Nanobody mutations against a bacterial DUF2442 domain-containing protein

Target, a bacterial DUF2442 domain-containing protein: MLHLIKQINRVEPFKLNVLFNTGETKTVDLNQKLIDWSRSENSKFKDLLNPDYFMTVKLNTDLETVYWDNGIDFCPDSLYDWGK

Starting nanobody, numbered sequentially along the chain: QVQLVESGGGLVQAGGSLRLSCAVSGRTDSIWTIGWFRQAPGKEREFVAGIYWNYDITYVADSAKGRFTISRDNAKNSVYLQMDSLKPEDTALYYCAARLRNTPGSVEEPSSYNYWGQGTQVTVSS

Predicted complex (target, then binder):
Amino acid sequence: MLHLIKQINRVEPFKLNVLFNTGETKTVDLNQKLIDWSRSENSKFKDLLNPDYFMTVKLNTDLETVYWDNGIDFCPDSLYDWGK
Amino acid sequence: QVQLVESGGGLVQAGGSLRLSCAVSGRTDSIWTIGWFRQAPGKEREFVAGIYWNYDITYVADSAKGRFTISRDNAKNSVYLQMDSLKPEDTALYYCAARLRNTPGSVEEPSSYNYWGQGTQVTVSS
Repeated sequence: MLHLIKQINRVEPFKLNVLFNTGETKTVDLNQKLIDWSRSENSKFKDLLNPDYFMTVKLNTDLETVYWDNGIDFCPDSLYDWGK
Repeated sequence: QVQLVESGGGLVQAGGSLRLSCAVSGRTDSIWTIGWFRQAPGKEREFVAGIYWNYDITYVADSAKGRFTISRDNAKNSVYLQMDSLKPEDTALYYCAARLRNTPGSVEEPSSYNYWGQGTQVTVSS
């Protein structure tokens, strides 16, 4: 089943609380993942480790997932699998 | 694993057209995006066009906008790059690449892509 994000409920550094098309609400903690991904030079993931920038997350209503203006996006199935 | 094989490159006059194909095989259900990238001699690999596999949503680089179109064949696991109004500066080795669902990043960033084809050469003469 394809999981899709219908709504962003709350954002904290570095957590997303989101509503899925299943009716489930989950919190996804990205802190350690962002640290791991940001190790490449000039990585756009480093931008997301800035708490103020992380808070600017948006919902893409065509893809039904989250993104940031620097182009970083996530597959919503992965967010579902990581969420609690 | 995902395998990608490009074809359709060649020599073409400026103003002409080519259609590149990317045959995708393996665990295609794990794919989130397919991208076309190119690398000219002495330059960095650059984004050309990308497609979100399950949505048929596409992005095209500014340098190719209005000239190139990316599409997917629903009956085949193939992605195409239609290149029209070709210019000598389009000369490059063209690669297709796959970004998996568990690899966040950007459709435009080569470092976001897990699997790469071997490339197909496009040469546009003046």

All structures and binding effects here are model predictions, and experiments might show something different.

The first trial made the mutation Y59→N in the nanobody's CDR2, where the tyrosine only grazed target N60. Predicted affinity was essentially unchanged, and the starting design remained the baseline. The asparagine found no stable partner, suggesting that this position mattered little to the interface.

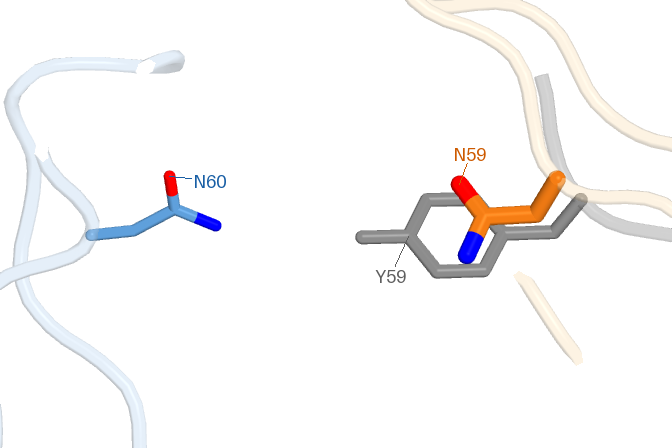
Y59→N beside target N60, with the old side chain gray, the new one orange and the target's residues blue. The close-ups each come from a single predicted structure, whose polar contacts are dashed; the discussion ignores those that don't recur across predictions.

Trial 2 combined W32→S in CDR1 with Y52→R and N54→H in CDR2. W32 had rested on target F74, C75 and P76, Y52 had contacted L63 and hydrogen-bonded to D73, and N54 had no consistent partner. The variant was a far poorer predicted binder, with no reliable placement on the target. Losing both aromatic rings was a plausible cause, though the mutations were not separated.

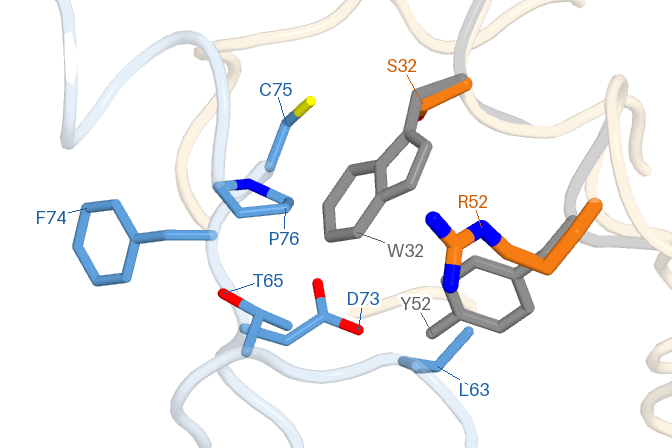
Y52→R and W32→S, overlaid on the baseline pose, with target L63, D73 and F74–P76.

Trial 3 changed CDR3 with R101→G, G105→R and S106→T. R101 had touched target C75, formed a salt bridge with D77 and hydrogen-bonded through its backbone to S78. G105 had shared a backbone hydrogen bond with D73, and S106 had leaned on G71. Predicted affinity fell sharply and the binding mode became uncertain. Stripping one side chain while enlarging others may have spoiled the loop's fit.

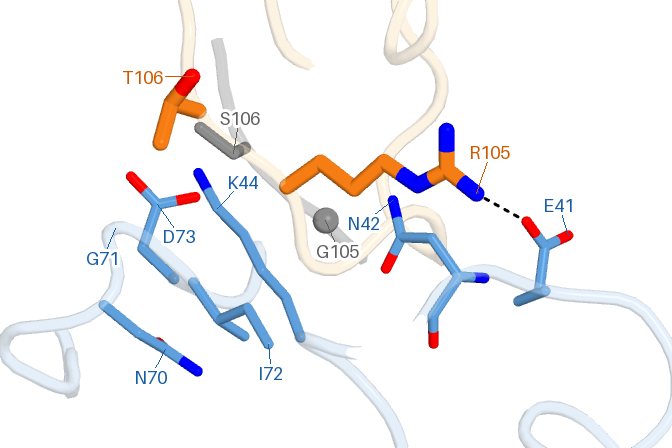
G105→R and S106→T near target K44, G71, I72 and D73.

Trial 4 brought together N54→H, R101→Q and E109→K. N54 lacked a regular contact, while R101 had paired with target D77, and E109 in CDR3 with target K44. This design scored far below the baseline and could not be docked with confidence. Removing those salt bridges and setting lysine opposite lysine were both likely liabilities.

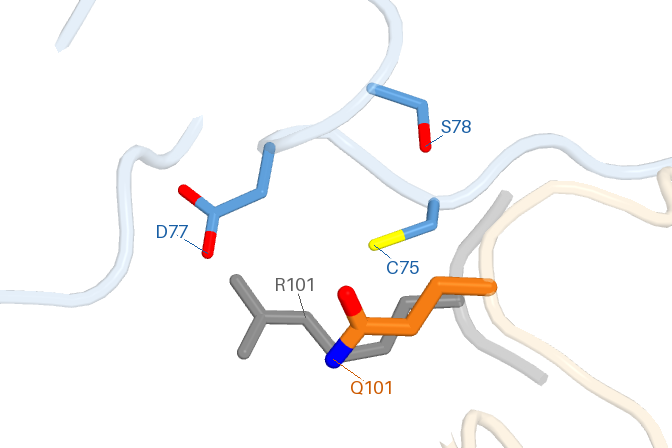
R101→Q with target C75, D77 and S78.

Trial 5 tested Y52→A alone, at the tyrosine that contacted target L63 and D73. The result was a much poorer predicted binder without a dependable pose. Alanine offers neither a ring to cover leucine nor a hydroxyl to bond with aspartate, which probably explained the loss.

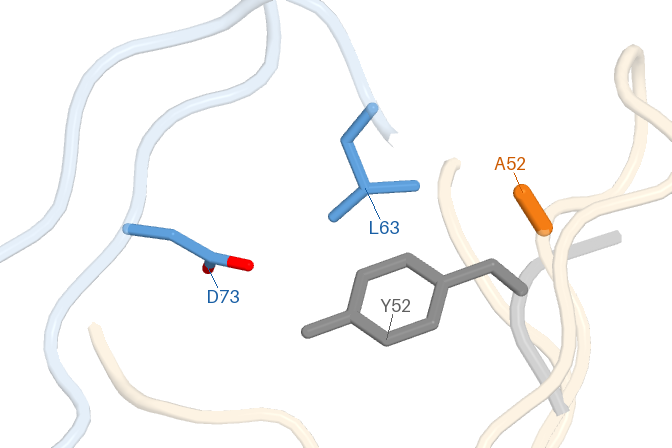
Y52→A with target L63 and D73.

In trial 6, Y55→F removed the hydroxyl from a CDR2 tyrosine that had lain against target L63 and hydrogen-bonded to its backbone. Predicted affinity rose, and this became the baseline. The phenylalanine kept L63 and also reached L2 and L4, while nanobody W32 gained a hydrogen bond to target D73. This cluster of leucines apparently valued a nonpolar partner more than the lost hydrogen bond.

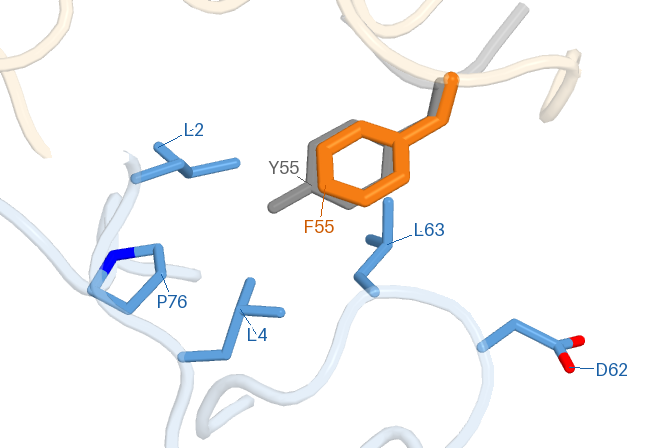
Y55→F among target L2, L4, D62 and L63.

Trial 7 introduced Y52→G, where the tyrosine now pressed against both L63 and D73 of the target and still hydrogen-bonded to D73. It scored far below the baseline. As with alanine, no trustworthy complex emerged, reinforcing the inference that this site needed a large side chain.

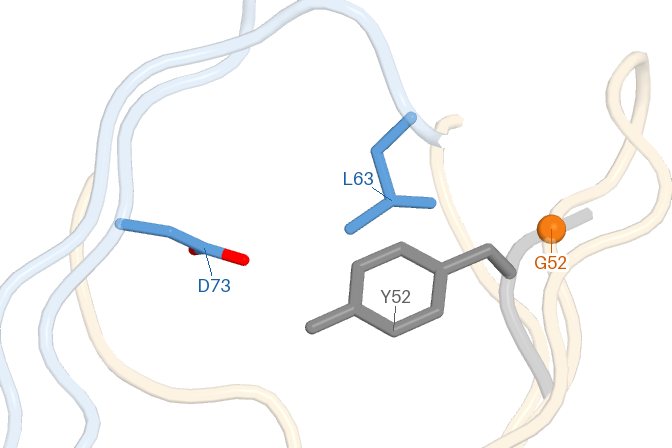
Y52→G with target L63 and D73.

Trial 8 made G105→Q, at the glycine whose backbone bonded to that of target D73. Predicted affinity dropped steeply, and the nanobody's placement was unresolved. Glutamine can make the same backbone bond in principle, so the likely problem was too little room for a side chain, or a loop shape that required glycine.

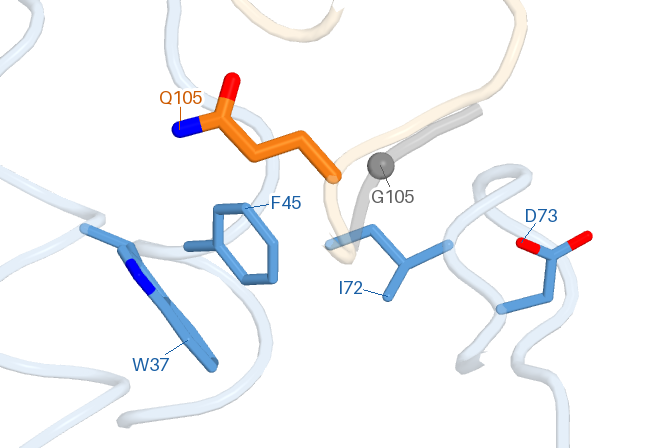
G105→Q near target W37, F45, I72 and D73.

Trial 9 was W32→F. The tryptophan had covered target F74, C75 and P76 and hydrogen-bonded to D73. The variant was a poorer predicted binder. Phenylalanine kept the packing partners but lost the hydrogen bond, so the larger indole ring, with its NH donor, seemed the better match for this partly polar surface.

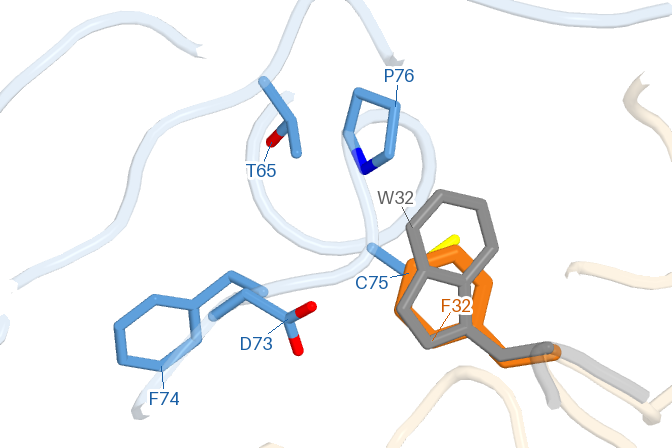
W32→F with target T65 and D73–P76.

Trial 10 applied F55→H to the ring that sat against target L2, L4 and L63. Predicted affinity fell. Histidine retained only L63, and nanobody W32 lost contact with target F74. As with tyrosine, a more polar ring appeared less suited to the leucines.

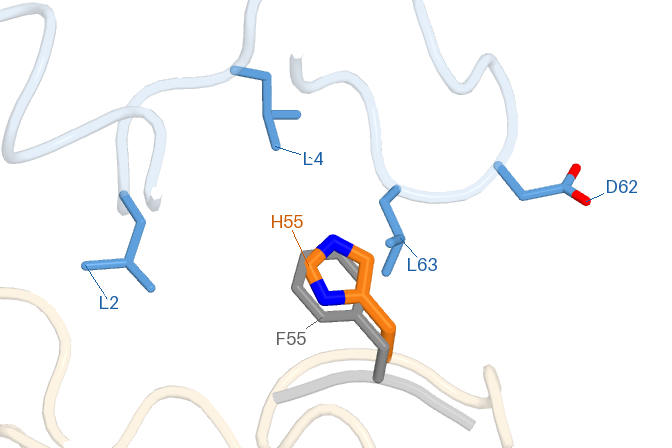
F55→H among target L2, L4, D62 and L63.

Trial 11 combined F55→L, Y59→R and S106→D. F55 had contacted the target's leucine cluster, Y59 had brushed N60, and S106 had rested on G71. The combination scored above the baseline and replaced it, carrying all three mutations forward. D106 kept G71 and added a salt bridge to target K44, L55 touched only L63, and R59 had no lasting contact. Nanobody W32 shifted toward target T65 and D73, giving up P76 and its hydrogen bond. The new charge pair was a plausible source of the gain, but this trial could not assign credit.

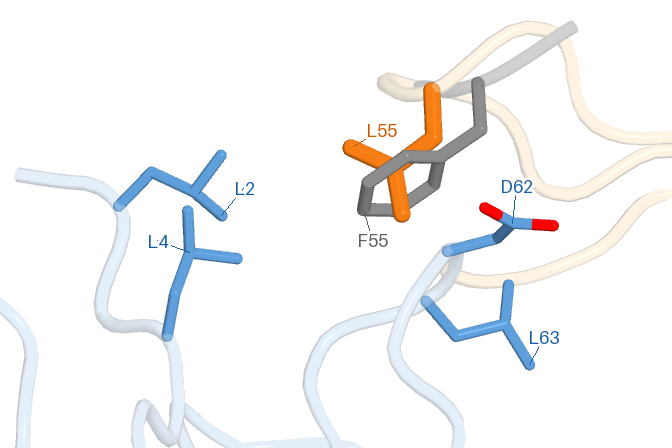
F55→L among target L2, L4, D62 and L63.

Trial 12 made Y52→F, P104→G and D106→T. Y52 had engaged target L63 and D73, P104 in CDR3 had nestled against W37, F45 and F74, and D106 had contacted K44 and G71. The design was a poorer predicted binder. F52 kept L63 without the hydrogen bond, G104 only skimmed the aromatic patch, and T106 lay on G71 and I72 with no salt bridge. Any of these losses could have contributed.

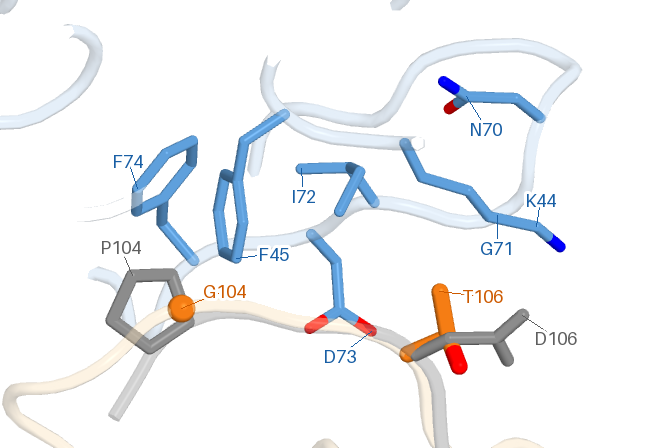
P104→G and D106→T near target K44, F45 and G71–F74.

In trial 13, R99→E reversed the charge of a CDR3 residue that had formed a salt bridge with target D73. Predicted affinity rose, making this the new baseline. E99 itself had no persistent target contact. Nanobody W32 regained its D73 hydrogen bond and P76 contact, R101 traded its salt bridge with target D77 for a bond to that residue's backbone, and E109 stopped packing against K44. The contacts did not clearly explain the gain, though removing arginine may have let neighboring residues settle more favorably.

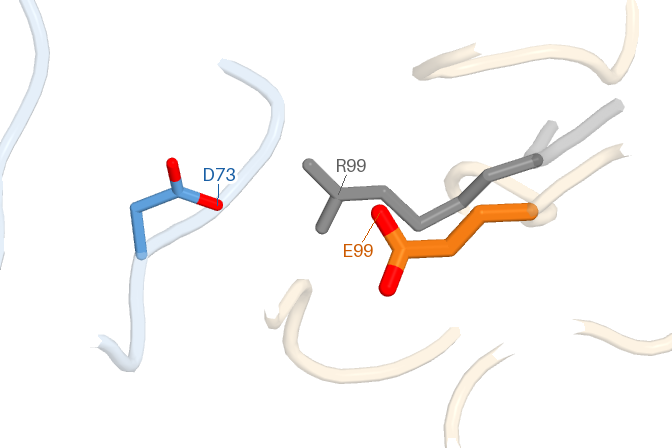
R99→E beside target D73.

Trial 14 restored serine with D106→S. In this baseline, the aspartate hydrogen-bonded to target N42, paired with K44 and touched I72. The reversion scored far below the baseline. Serine engaged only G71, through packing and a hydrogen bond to its backbone. Nanobody T103 and S111 lost their contacts with target W37 and E41, respectively, and E99 came close to the like-charged D73. Tested alone, the aspartate clearly mattered to the prediction, probably by anchoring CDR3 at K44 and N42.

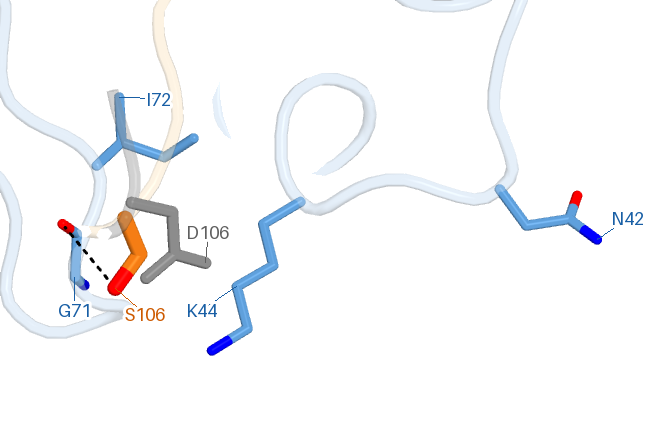
D106→S with target N42, K44, G71 and I72.

Trial 15 made R101→N. The arginine now lay along target C75 and D77, hydrogen-bonded to D77 and S78, and formed a salt bridge with D81. This was a far poorer predicted binder, with no well-defined pose. Asparagine is short and neutral, and like the glycine and glutamine tried in combinations, it presumably could not replace a long cation on this acidic helix.

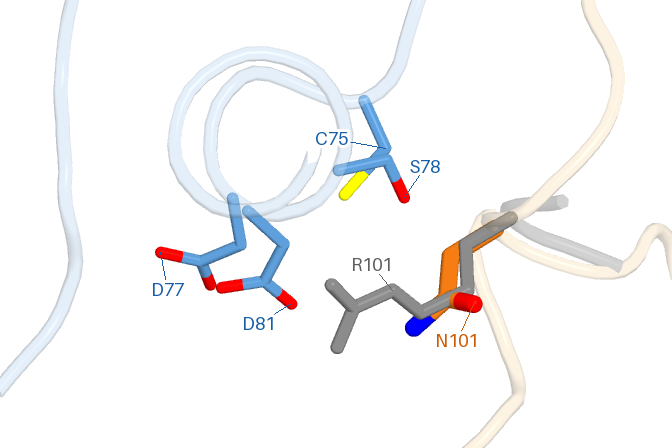
R101→N, overlaid on the baseline pose, with target C75, D77, S78 and D81.

Trial 16 tried S111→H at a CDR3 serine that touched target E41. It scored about level with the baseline and was not carried forward. Histidine kept the contact and added a hydrogen bond to E41, which perhaps was worth little on a loop where water could compete for it.

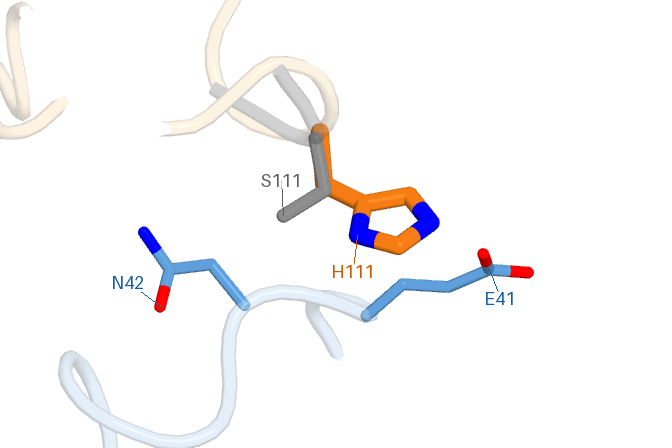
S111→H with target E41 and N42.

Trial 17 combined N102→R, D106→S and S112→D, all in CDR3. N102 had grazed target W37, S78 and W82, D106 had held N42, K44 and I72, and S112 had just reached N42. Predicted affinity fell a long way. R102 paired with target D81 and D112 with K44, but S106 touched only G71, and nanobody R101 lost hydrogen bonds to D77 and S78. D106→S had been costly alone, and the new salt bridges evidently did not rescue it.

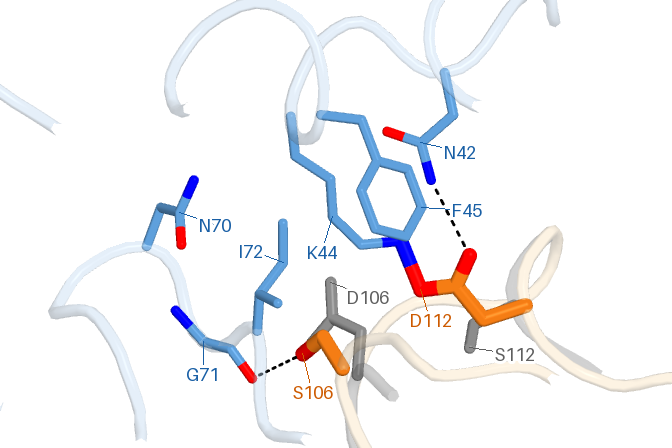
D106→S and S112→D near target N42, K44, F45 and G71.

Trial 18 tested S112→E, at the serine in light contact with target N42. The variant scored far below the baseline. E112 lay against target F45, while nanobody D106 slipped from N42 and I72 toward G71, and S111 left E41. An extra acidic side chain here may have disturbed the arrangement around D106.

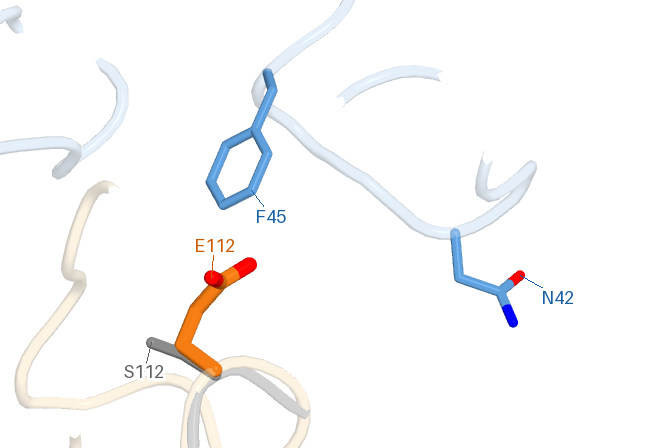
S112→E with target N42 and F45.

The best design overall came from trial 13 and carried Y55→L, Y59→R, R99→E and S106→D. It was a far better predicted binder than the starting nanobody, with a confidently modelled interface.

Final nanobody: QVQLVESGGGLVQAGGSLRLSCAVSGRTDSIWTIGWFRQAPGKEREFVAGIYWNLDITRVADSAKGRFTISRDNAKNSVYLQMDSLKPEDTALYYCAAELRNTPGDVEEPSSYNYWGQGTQVTVSS

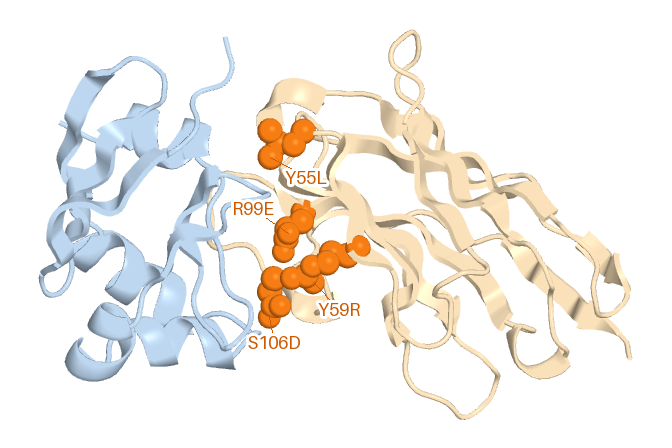
The final complex, with the target pale blue, the nanobody pale orange and the side chains that differ from the start as orange spheres.

Overall, the predictions favored a nanobody gathered around target D73 and the stretch that follows it. Tryptophan at nanobody position 32 covered T65 and D73–P76, tyrosine at 52 linked L63 with D73, and glycine at 105 held the D73 backbone. Nonpolar side chains suited the target's hydrophobic patches: leucine or phenylalanine at 55, alongside I57, for L63, and proline at 104 for W37, F45 and F74, although the proline was never tested alone. Charge was favored at particular sites, with arginine at 101 facing the D77–D81 helix and aspartate at 106 facing K44 and N42. At 99, glutamate was preferred to arginine for reasons that remained unclear, while the single mutations at 59 and 111 made little difference.

The predictions argued against shrinking W32, Y52 or R101, adding bulk at 105, placing a polar ring at 55, returning to serine at 106, or putting glutamate at 112. An added hydrogen bond or salt bridge did not by itself make a better predicted binder, particularly when the contacts of R101 or D106 were lost along the way.